A nanobody against the transcriptional regulator YdaS

The site on YdaS, a Cro-superfamily DNA-binding regulator from Sphingomonadaceae, mixes leucines and alanines with a histidine, accessible backbone groups and charged side chains, mostly on helices. A binder has to cover the nonpolar surface while leaving the neighbouring polar groups with partners or with water. All structures and binding effects described here are computed predictions and may be mistaken.

Target sequence: MNQKSPMVVTAPRIAEALGSQSALARLCGVSQQSVSKWVLRNKELPAEHVLAVEHATGISRHDLRPDIYPREASAAAGDDRIEGVRP

Starting nanobody: QVQLVESGGGVVQPGRSLRLSCAASGSISSFDSVGWYRQAPGKQRELVASIFSLLGSTNYADSVKGRFTISRDNSKNTMYLQMNSLKPEDTAVYYCYAFRLPSADSPDGRYKNYWGQGTQVTVSS

Backbone model:
Amino acid sequence: MNQKSPMVVTAPRIAEALGSQSALARLCGVSQQSVSKWVLRNKELPAEHVLAVEHATGISRHDLRPDIYPREASAAAGDDRIEGVRP
Amino acid sequence: QVQLVESGGGVVQPGRSLRLSCAASGSISSFDSVGWYRQAPGKQRELVASIFSLLGSTNYADSVKGRFTISRDNSKNTMYLQMNSLKPEDTAVYYCYAFRLPSADSPDGRYKNYWGQGTQVTVSS
């Protein structure tokens, strides 16, 4: 099912925020071909890259994957205690 | 080696203001993104505000829009978070961060994260 909420930020807009598809590919550690397919297909960001993209761009995890990180009114189930690993 | 040091935290009453500072040991203009996260007890660490240097854009969490302002002074290698109209739900440890995208020219090809040690902000009546 390819329906997406109007509020979801998908790969084309993420690449635009980073300035290029190649910047997104480097950030995610994937090939530019993979990112090109994400952009062509208007895909949501894969879950494993959400926090890195939030950190890099300021685009909220709640806008990137609201299915994983619901907005505050319903966010209690999305508590991520393990994100506390620090550099 | 980059070090980030926060200051300006404290205990204040609701409705008051605080200004957080984050001093960097290296050039703050060399980072692709700089900003602030916060973590309250029992909650996930959340983004508060950021500046993405390539596009000059700023981003804010919905819960702080209109109340908090991020800024930076490259000549002082310092960024700031002005926090107005503070609420009890703003109580948290605040961390500054800096981020570099992977360089196409680098053999490493890795992004780099830098975090401060944190400063406590407590808003209580």
């Amino acid at each position: 099912m390819n329906q997406k909420s109007p509020m979801v930020v998908t790969a084309p807009r993420i690449a635009e925020a980073l300035g290029s598809q190649s910047a997104l590919a480097r950030l995610c550690g994937v090939s530019q071909q993979s990112v090109s397919k994400w952009v062509l297909r208007n895909k949501e960001l894969p879950a494993e890259h959400v926090l890195a993209v939030e950190h890099a761009t300021g685009i909220s995890r709640h806008d990137l994957r609201p299915d994983i990180y619901p907005r505050e009114a319903s966010a209690a189930a999305g508590d991520d205690r393990i994100e506390g690993v620090r550099p | 080696q980059v070090q980030l040091v926060e200051s300006g935290g404290g205990v204040v009453q609701p409705g008051r203001s605080l200004r957080l500072s984050c001093a960097a040991s290296g050039s703050i203009s060399s980072f692709d993104s700089v900003g602030w996260y916060r973590q309250a007890p029992g909650k996930q660490r959340e983004l508060v505000a950021s500046i993405f240097s390539l596009l000059g854009s700023t981003n804010y969490a919905d819960s702080v829009k209109g109340r908090f302002t991020i800024s930076r002074d490259n000549s002082k290698n310092t960024m700031y978070l002005q926090m107005n109209s503070l609420k009890p739900e703003d109580t948290a440890v605040y961390y500054c961060y800096a981020f570099r995208l992977p360089s196409a020219d680098s053999p490493d090809g890795r992004y780099k994260n830098y975090w401060g040690q944190g400063t406590q902000v407590t808003v209580s009546s």

Residues are numbered sequentially along each chain, not by an antibody scheme. All changes are in the binder. Each design is built on and compared with the reference, the best design up to that point, which is initially the starting nanobody.

(1) L54F+N113Y gives much lower predicted affinity. In the reference, binder L54 in CDR2 only grazes target L18 and G19, and binder N113 in CDR3 grazes target H55. The variant has no reliable modelled pose. One or both aromatic rings may be too bulky for these margins of the interface, and neither change is kept.

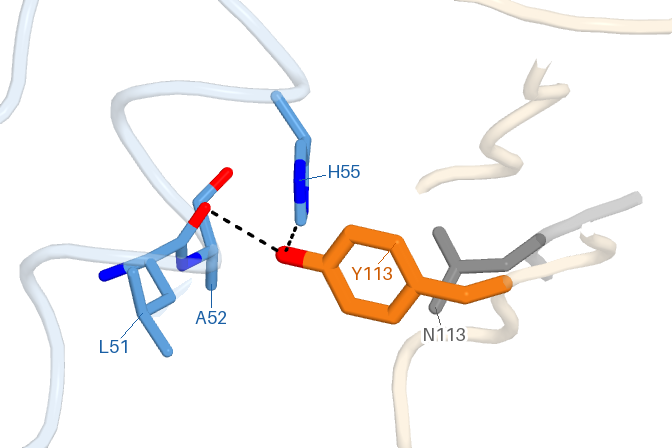
N113Y beside target L51, A52 and H55, with the old side chain in gray, the new one in orange and target residues in blue. The close-ups each come from a single predicted structure, whose polar contacts are dashed; some don't hold up in repeat predictions, and the text doesn't count them.

(2) With T58I+A104E, predicted affinity is higher. Binder A104 in CDR3 rests against target R26, and glutamate retains that contact while adding a salt bridge to the positively charged side chain. Binder position 58 in CDR2 makes no lasting target contact with either residue. The backbone hydrogen bond made by binder S33 also moves from target H55 to A56. The charge pair is the likeliest source of the gain, although it is not tested alone. This design becomes the reference.

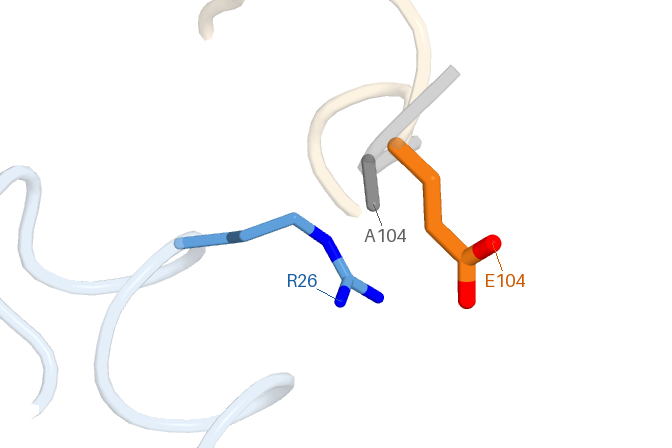
A104E with target R26.

(3) Predicted affinity falls sharply with L54F+N59I. Binder N59 in CDR2 hydrogen-bonds to the backbone of target T57 and lies against target G58, while binder L54 brushes target L18. The variant cannot be placed with confidence. Isoleucine has no polar side-chain group to make that bond, but L54F is also present in design 1 and could account for both losses. The reference stands.

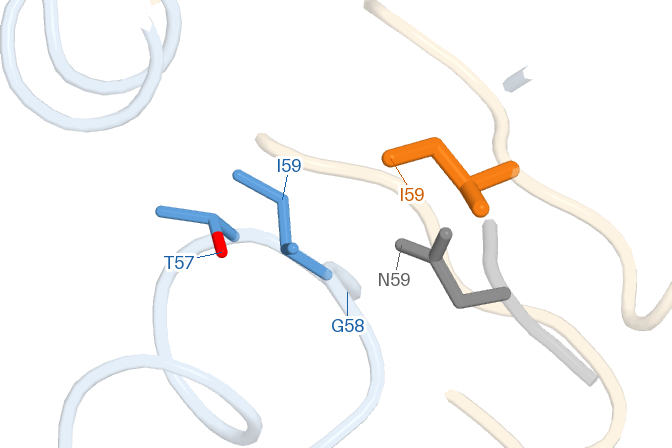
N59I near target T57, G58 and I59.

(4) R100K+N113L, both in CDR3, raises predicted affinity. Binder N113, which hydrogen-bonds to target H55 in the current reference, gives way to a leucine that packs against the same residue. Binder position 100 has no persistent target contact before or after. A histidine ring offers a flat face as well as polar nitrogens, and covering it may be worth more here than the hydrogen bond, though an indirect effect of R100K remains possible. Both changes enter the reference.

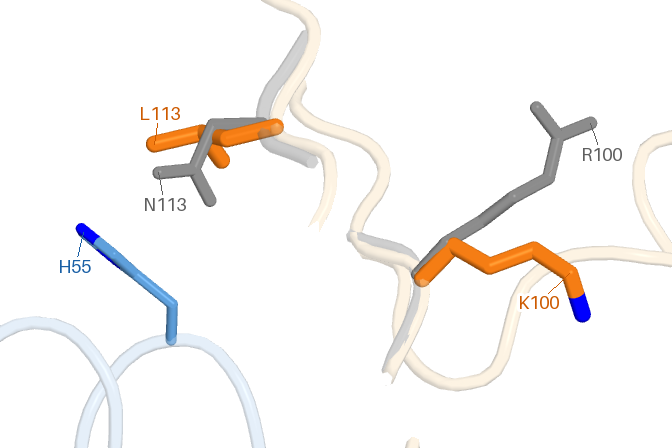
N113L and R100K, shown with target H55.

(5) For L55V+F99W, predicted affinity is far lower. Binder L55 in CDR2 contacts target A17, and binder F99 in CDR3 sits against target L27, H55 and A56. No dependable pose emerges for the variant. Tryptophan may overfill the space that phenylalanine occupies, although the shortening at position 55 could also contribute. Both changes are dropped.

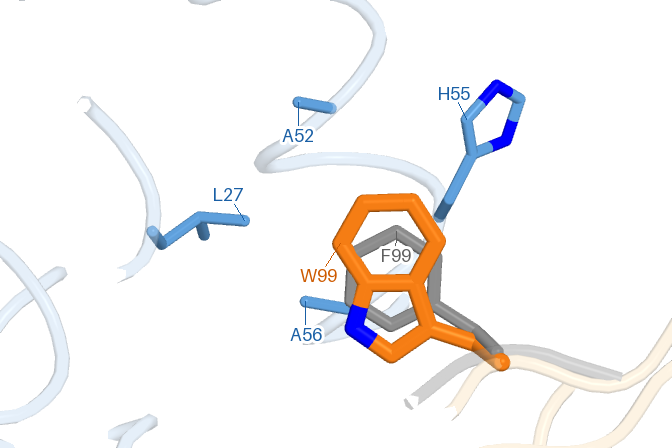
F99W, overlaid on the reference pose, with target L27, A52, H55 and A56.

(6) S33E+G109M lowers predicted affinity greatly. Binder S33 in CDR1 lies against target A56 and hydrogen-bonds to its backbone, whereas binder G109 in CDR3 only skims target R26. The variant's placement is uncertain. Glutamate plausibly brings too long a side chain close to the target backbone, and replacing glycine may separately restrict the CDR3 loop. The reference is unchanged.

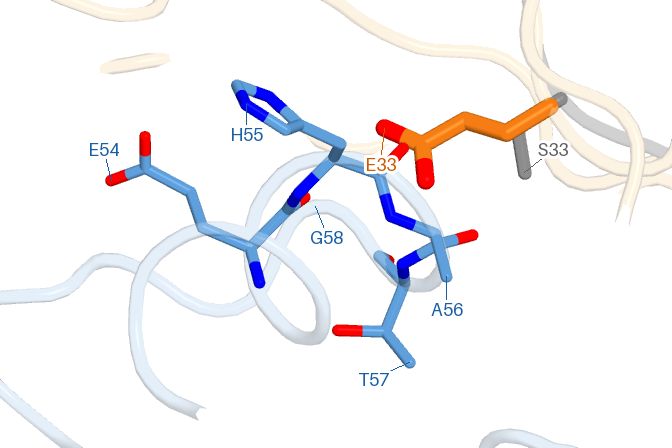
S33E, overlaid on the reference pose, with target E54, H55, A56, T57 and G58.

(7) S33Q+S50V has much lower predicted affinity. The changes remove the binder serine that bonds to the backbone of target A56 and a CDR2 serine in faint contact with target T57 and G58. Again the model settles on no trustworthy pose. Glutamine is about as long as glutamate but neutral, so if position 33 drives both this loss and the last, size is a likelier cause than charge. Neither change is retained.

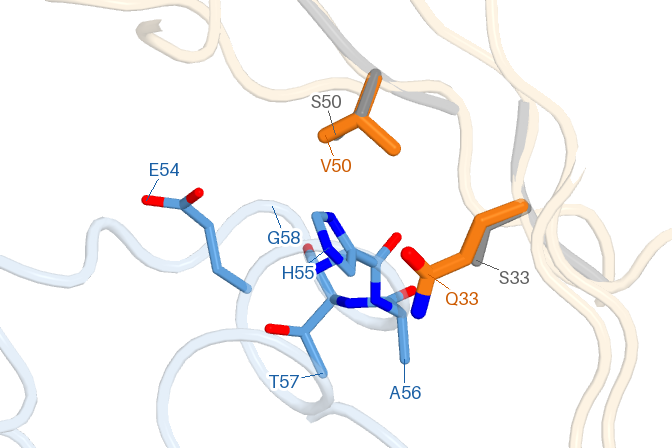
S33Q and S50V, overlaid on the reference pose, with target E54, H55, A56, T57 and G58.

(8) A large drop in predicted affinity follows N59Y+F99Y. These changes replace the binder asparagine that bonds to the backbone of target T57 and add a hydroxyl to the ring lying against target L27, H55 and A56. Without a credible pose, the new contacts are unknown. The hydroxyl may lack room or a partner, but the bulkier residue at position 59 is an equally plausible cause. The design is set aside.

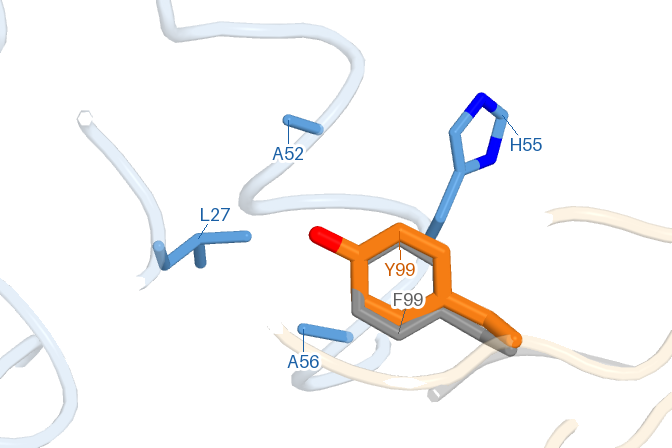
F99Y, overlaid on the reference pose, with target L27, A52, H55 and A56.

(9) Predicted affinity is lower with L55P+Y111R. Proline at binder position 55 loses the contact with target A17. In CDR3, binder Y111 covers target L27 and A52; arginine still touches A52 but meets L27 through a backbone hydrogen bond. In the binder framework, Y37 loses its hydrogen bond to target H55 and W115 its packing there, while the bond from binder S33 moves from the A56 backbone to that of H55. The new polar contact apparently does not make up for the lost nonpolar cover, and the reference stays.

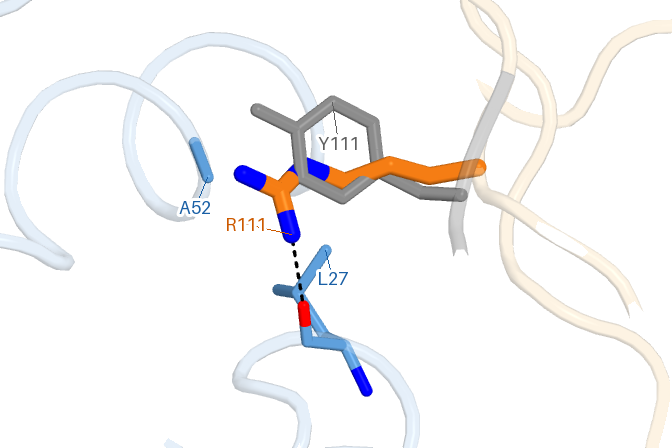
Y111R with target L27 and A52.

(10) With S33E+Y97N, predicted affinity is far below that of the reference. Binder Y97 in CDR3 both leans on target H55 and hydrogen-bonds to its backbone, next to the bond from binder S33 to target A56. The variant yields no well-defined pose. Asparagine is probably too short to stand in for tyrosine, but S33E already accompanies a large loss in design 6, so the share due to Y97N is unknown. Both are discarded.

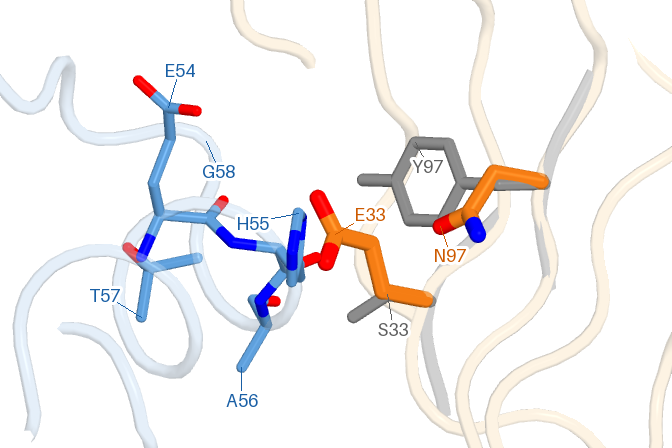
S33E and Y97N, overlaid on the reference pose, with target E54, H55, A56, T57 and G58.

(11) N59Y+E104Q strongly reduces predicted affinity. Tyrosine at binder position 59 stays against target G58 but loses the hydrogen bond to the target T57 backbone. At binder position 104, glutamine touches target R26 as glutamate does, but has no charge to attract it. Packing at both positions thus survives, which suggests that shape or polar complementarity is what suffers. The reference is retained.

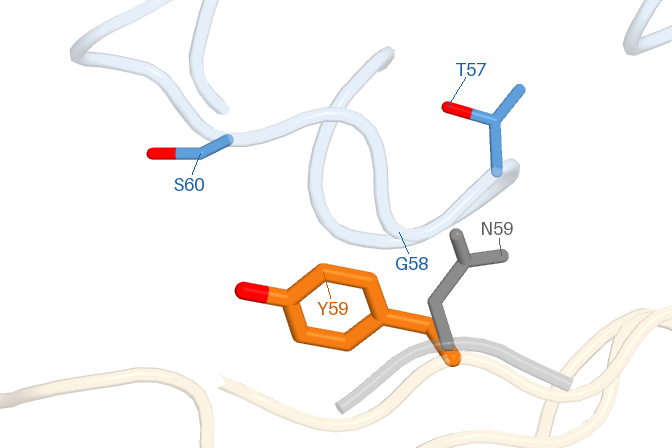
N59Y near target T57, G58 and S60.

(12) Predicted affinity is much lower for S50W+N59L. Where binder S50 makes only slight contact, tryptophan spreads over target A56, T57 and G58 and hydrogen-bonds to the backbone of target H55 and A56. Leucine at binder position 59 keeps the G58 contact without the T57 bond. The whole pose shifts: binder S33 leaves target A56 to bond with the H55 backbone, and binder F52 leaves target L18. The new contacts seem to come at the expense of the existing fit, and the changes are not adopted.

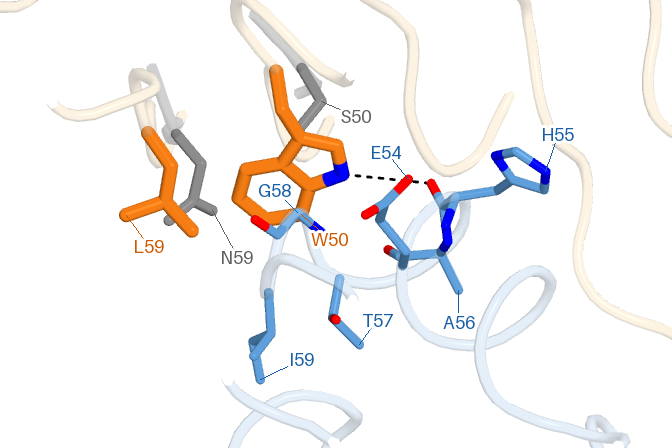
S50W and N59L with target E54, H55, A56, T57, G58 and I59.

(13) L55F+Y97F leaves predicted affinity about the same. The side chain at binder position 55 moves from target A17 to G19. Binder F97 keeps its ring against target H55 but cannot make the backbone hydrogen bond, and binder S33 gains a bond to that backbone. Unless the two changes offset each other, the hydroxyl at position 97 appears dispensable when the ring remains. The reference is not replaced.

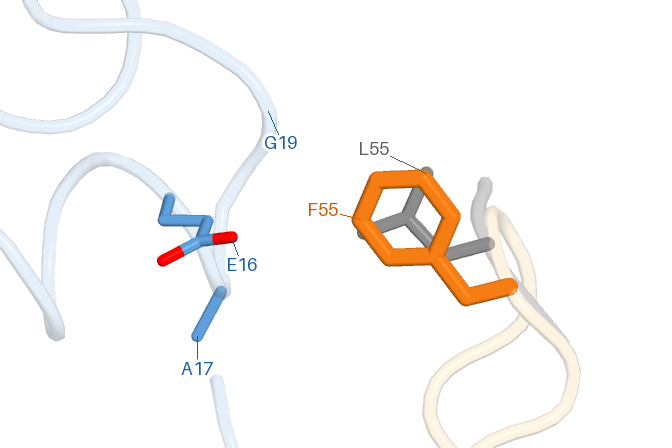
L55F near target E16, A17 and G19.

(14) Predicted affinity is higher with V34I+S57T. Neither binder position 34 in CDR1 nor binder position 57 in CDR2 contacts the target consistently, before or after, so the contacts do not explain the gain. Each change adds a single carbon and might steady a loop from within the binder, but this is conjecture. The design becomes the reference.

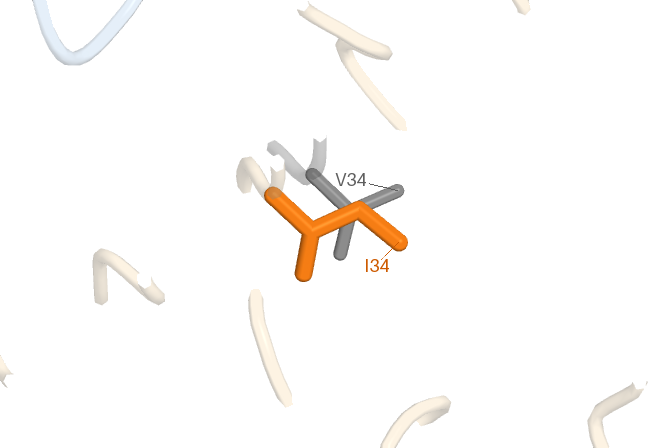
V34I, with no target residue near enough to be drawn.

(15) P102D+L113Q, both in CDR3, brings a steep decline in predicted affinity. Binder P102 lies against target R26 and L27 and bonds to R26 through its own backbone. Aspartate stays against R26 and forms a salt bridge, but gives up that bond and the L27 contact, and binder E104 no longer packs against R26. Binder Q113 still touches target H55 and adds a hydrogen bond. Further contacts appear from binder S33 to the target H55 backbone, binder F52 to target A17 and binder L101 to target A23. These additions apparently cannot replace the loop shape and nonpolar surface provided by proline and leucine. Neither change is carried forward.

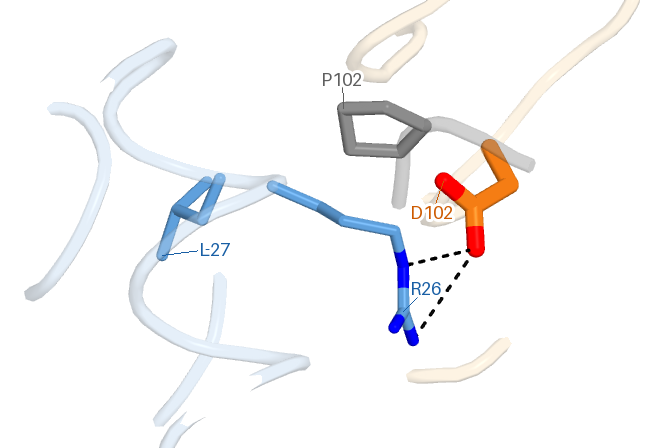
P102D with target R26 and L27.

(16) N59K+E104D results in far lower predicted affinity. Lysine at binder position 59 preserves both the bond to the target T57 backbone and the contact with G58. The shorter aspartate at binder position 104 scarcely reaches target R26, and the salt bridge is lost. The pose also shifts, with binder S33 moving from target A56 to the H55 backbone, and binder F52 from target L18 to A56 and T57. Keeping the charge at 104 and the hydrogen bond at 59 is therefore not enough, and side-chain length probably matters at one or both. The reference stands.

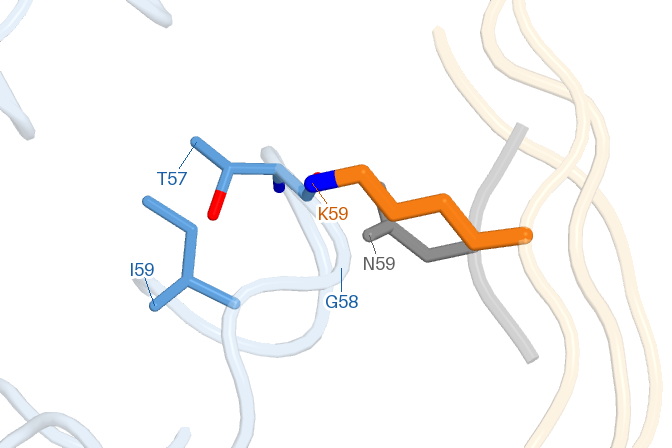
N59K near target T57, G58 and I59.

The best design overall is design 14, which carries V34I+S57T+T58I+R100K+A104E+N113L. Its predicted affinity is much higher than that of the starting nanobody, and its interface is modelled with confidence.

Final sequence: QVQLVESGGGVVQPGRSLRLSCAASGSISSFDSIGWYRQAPGKQRELVASIFSLLGTINYADSVKGRFTISRDNSKNTMYLQMNSLKPEDTAVYYCYAFKLPSEDSPDGRYKLYWGQGTQVTVSS

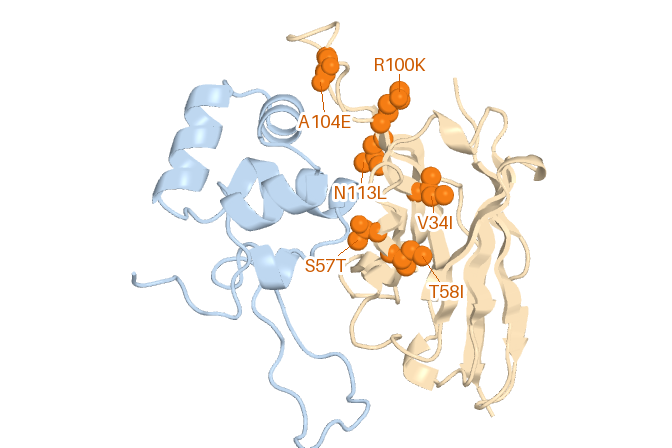
The final complex, with the target in pale blue, the binder in pale orange and side chains that differ from the start as orange spheres.

The predictions favor a binder that surrounds target H55 with aromatic and aliphatic side chains, here Y37, Y97, F99, L113 and W115, and covers target L27 with F99, L101, P102 and Y111. Binder F52 adds cover on target L18. In the framework, binder Y37 and L47 meet target E54, and the backbone of binder R45 bonds to target R61. Beside target R26, the preferred arrangement is proline at 102 and an acid with the reach of glutamate at 104.

Along the target backbone at A56 and T57, the predictions favor compact polar residues, serine at binder position 33 and asparagine at 59. Every design that replaces either has much lower predicted affinity, as do those that enlarge F99, S50 or L54, although changes always come in pairs and no single one is isolated. Phenylalanines at 55 and 97 are tolerated together, and conservative changes away from the contact surface can help. The main things to avoid are extra bulk near the target backbone and new polar contacts gained at the cost of established nonpolar packing.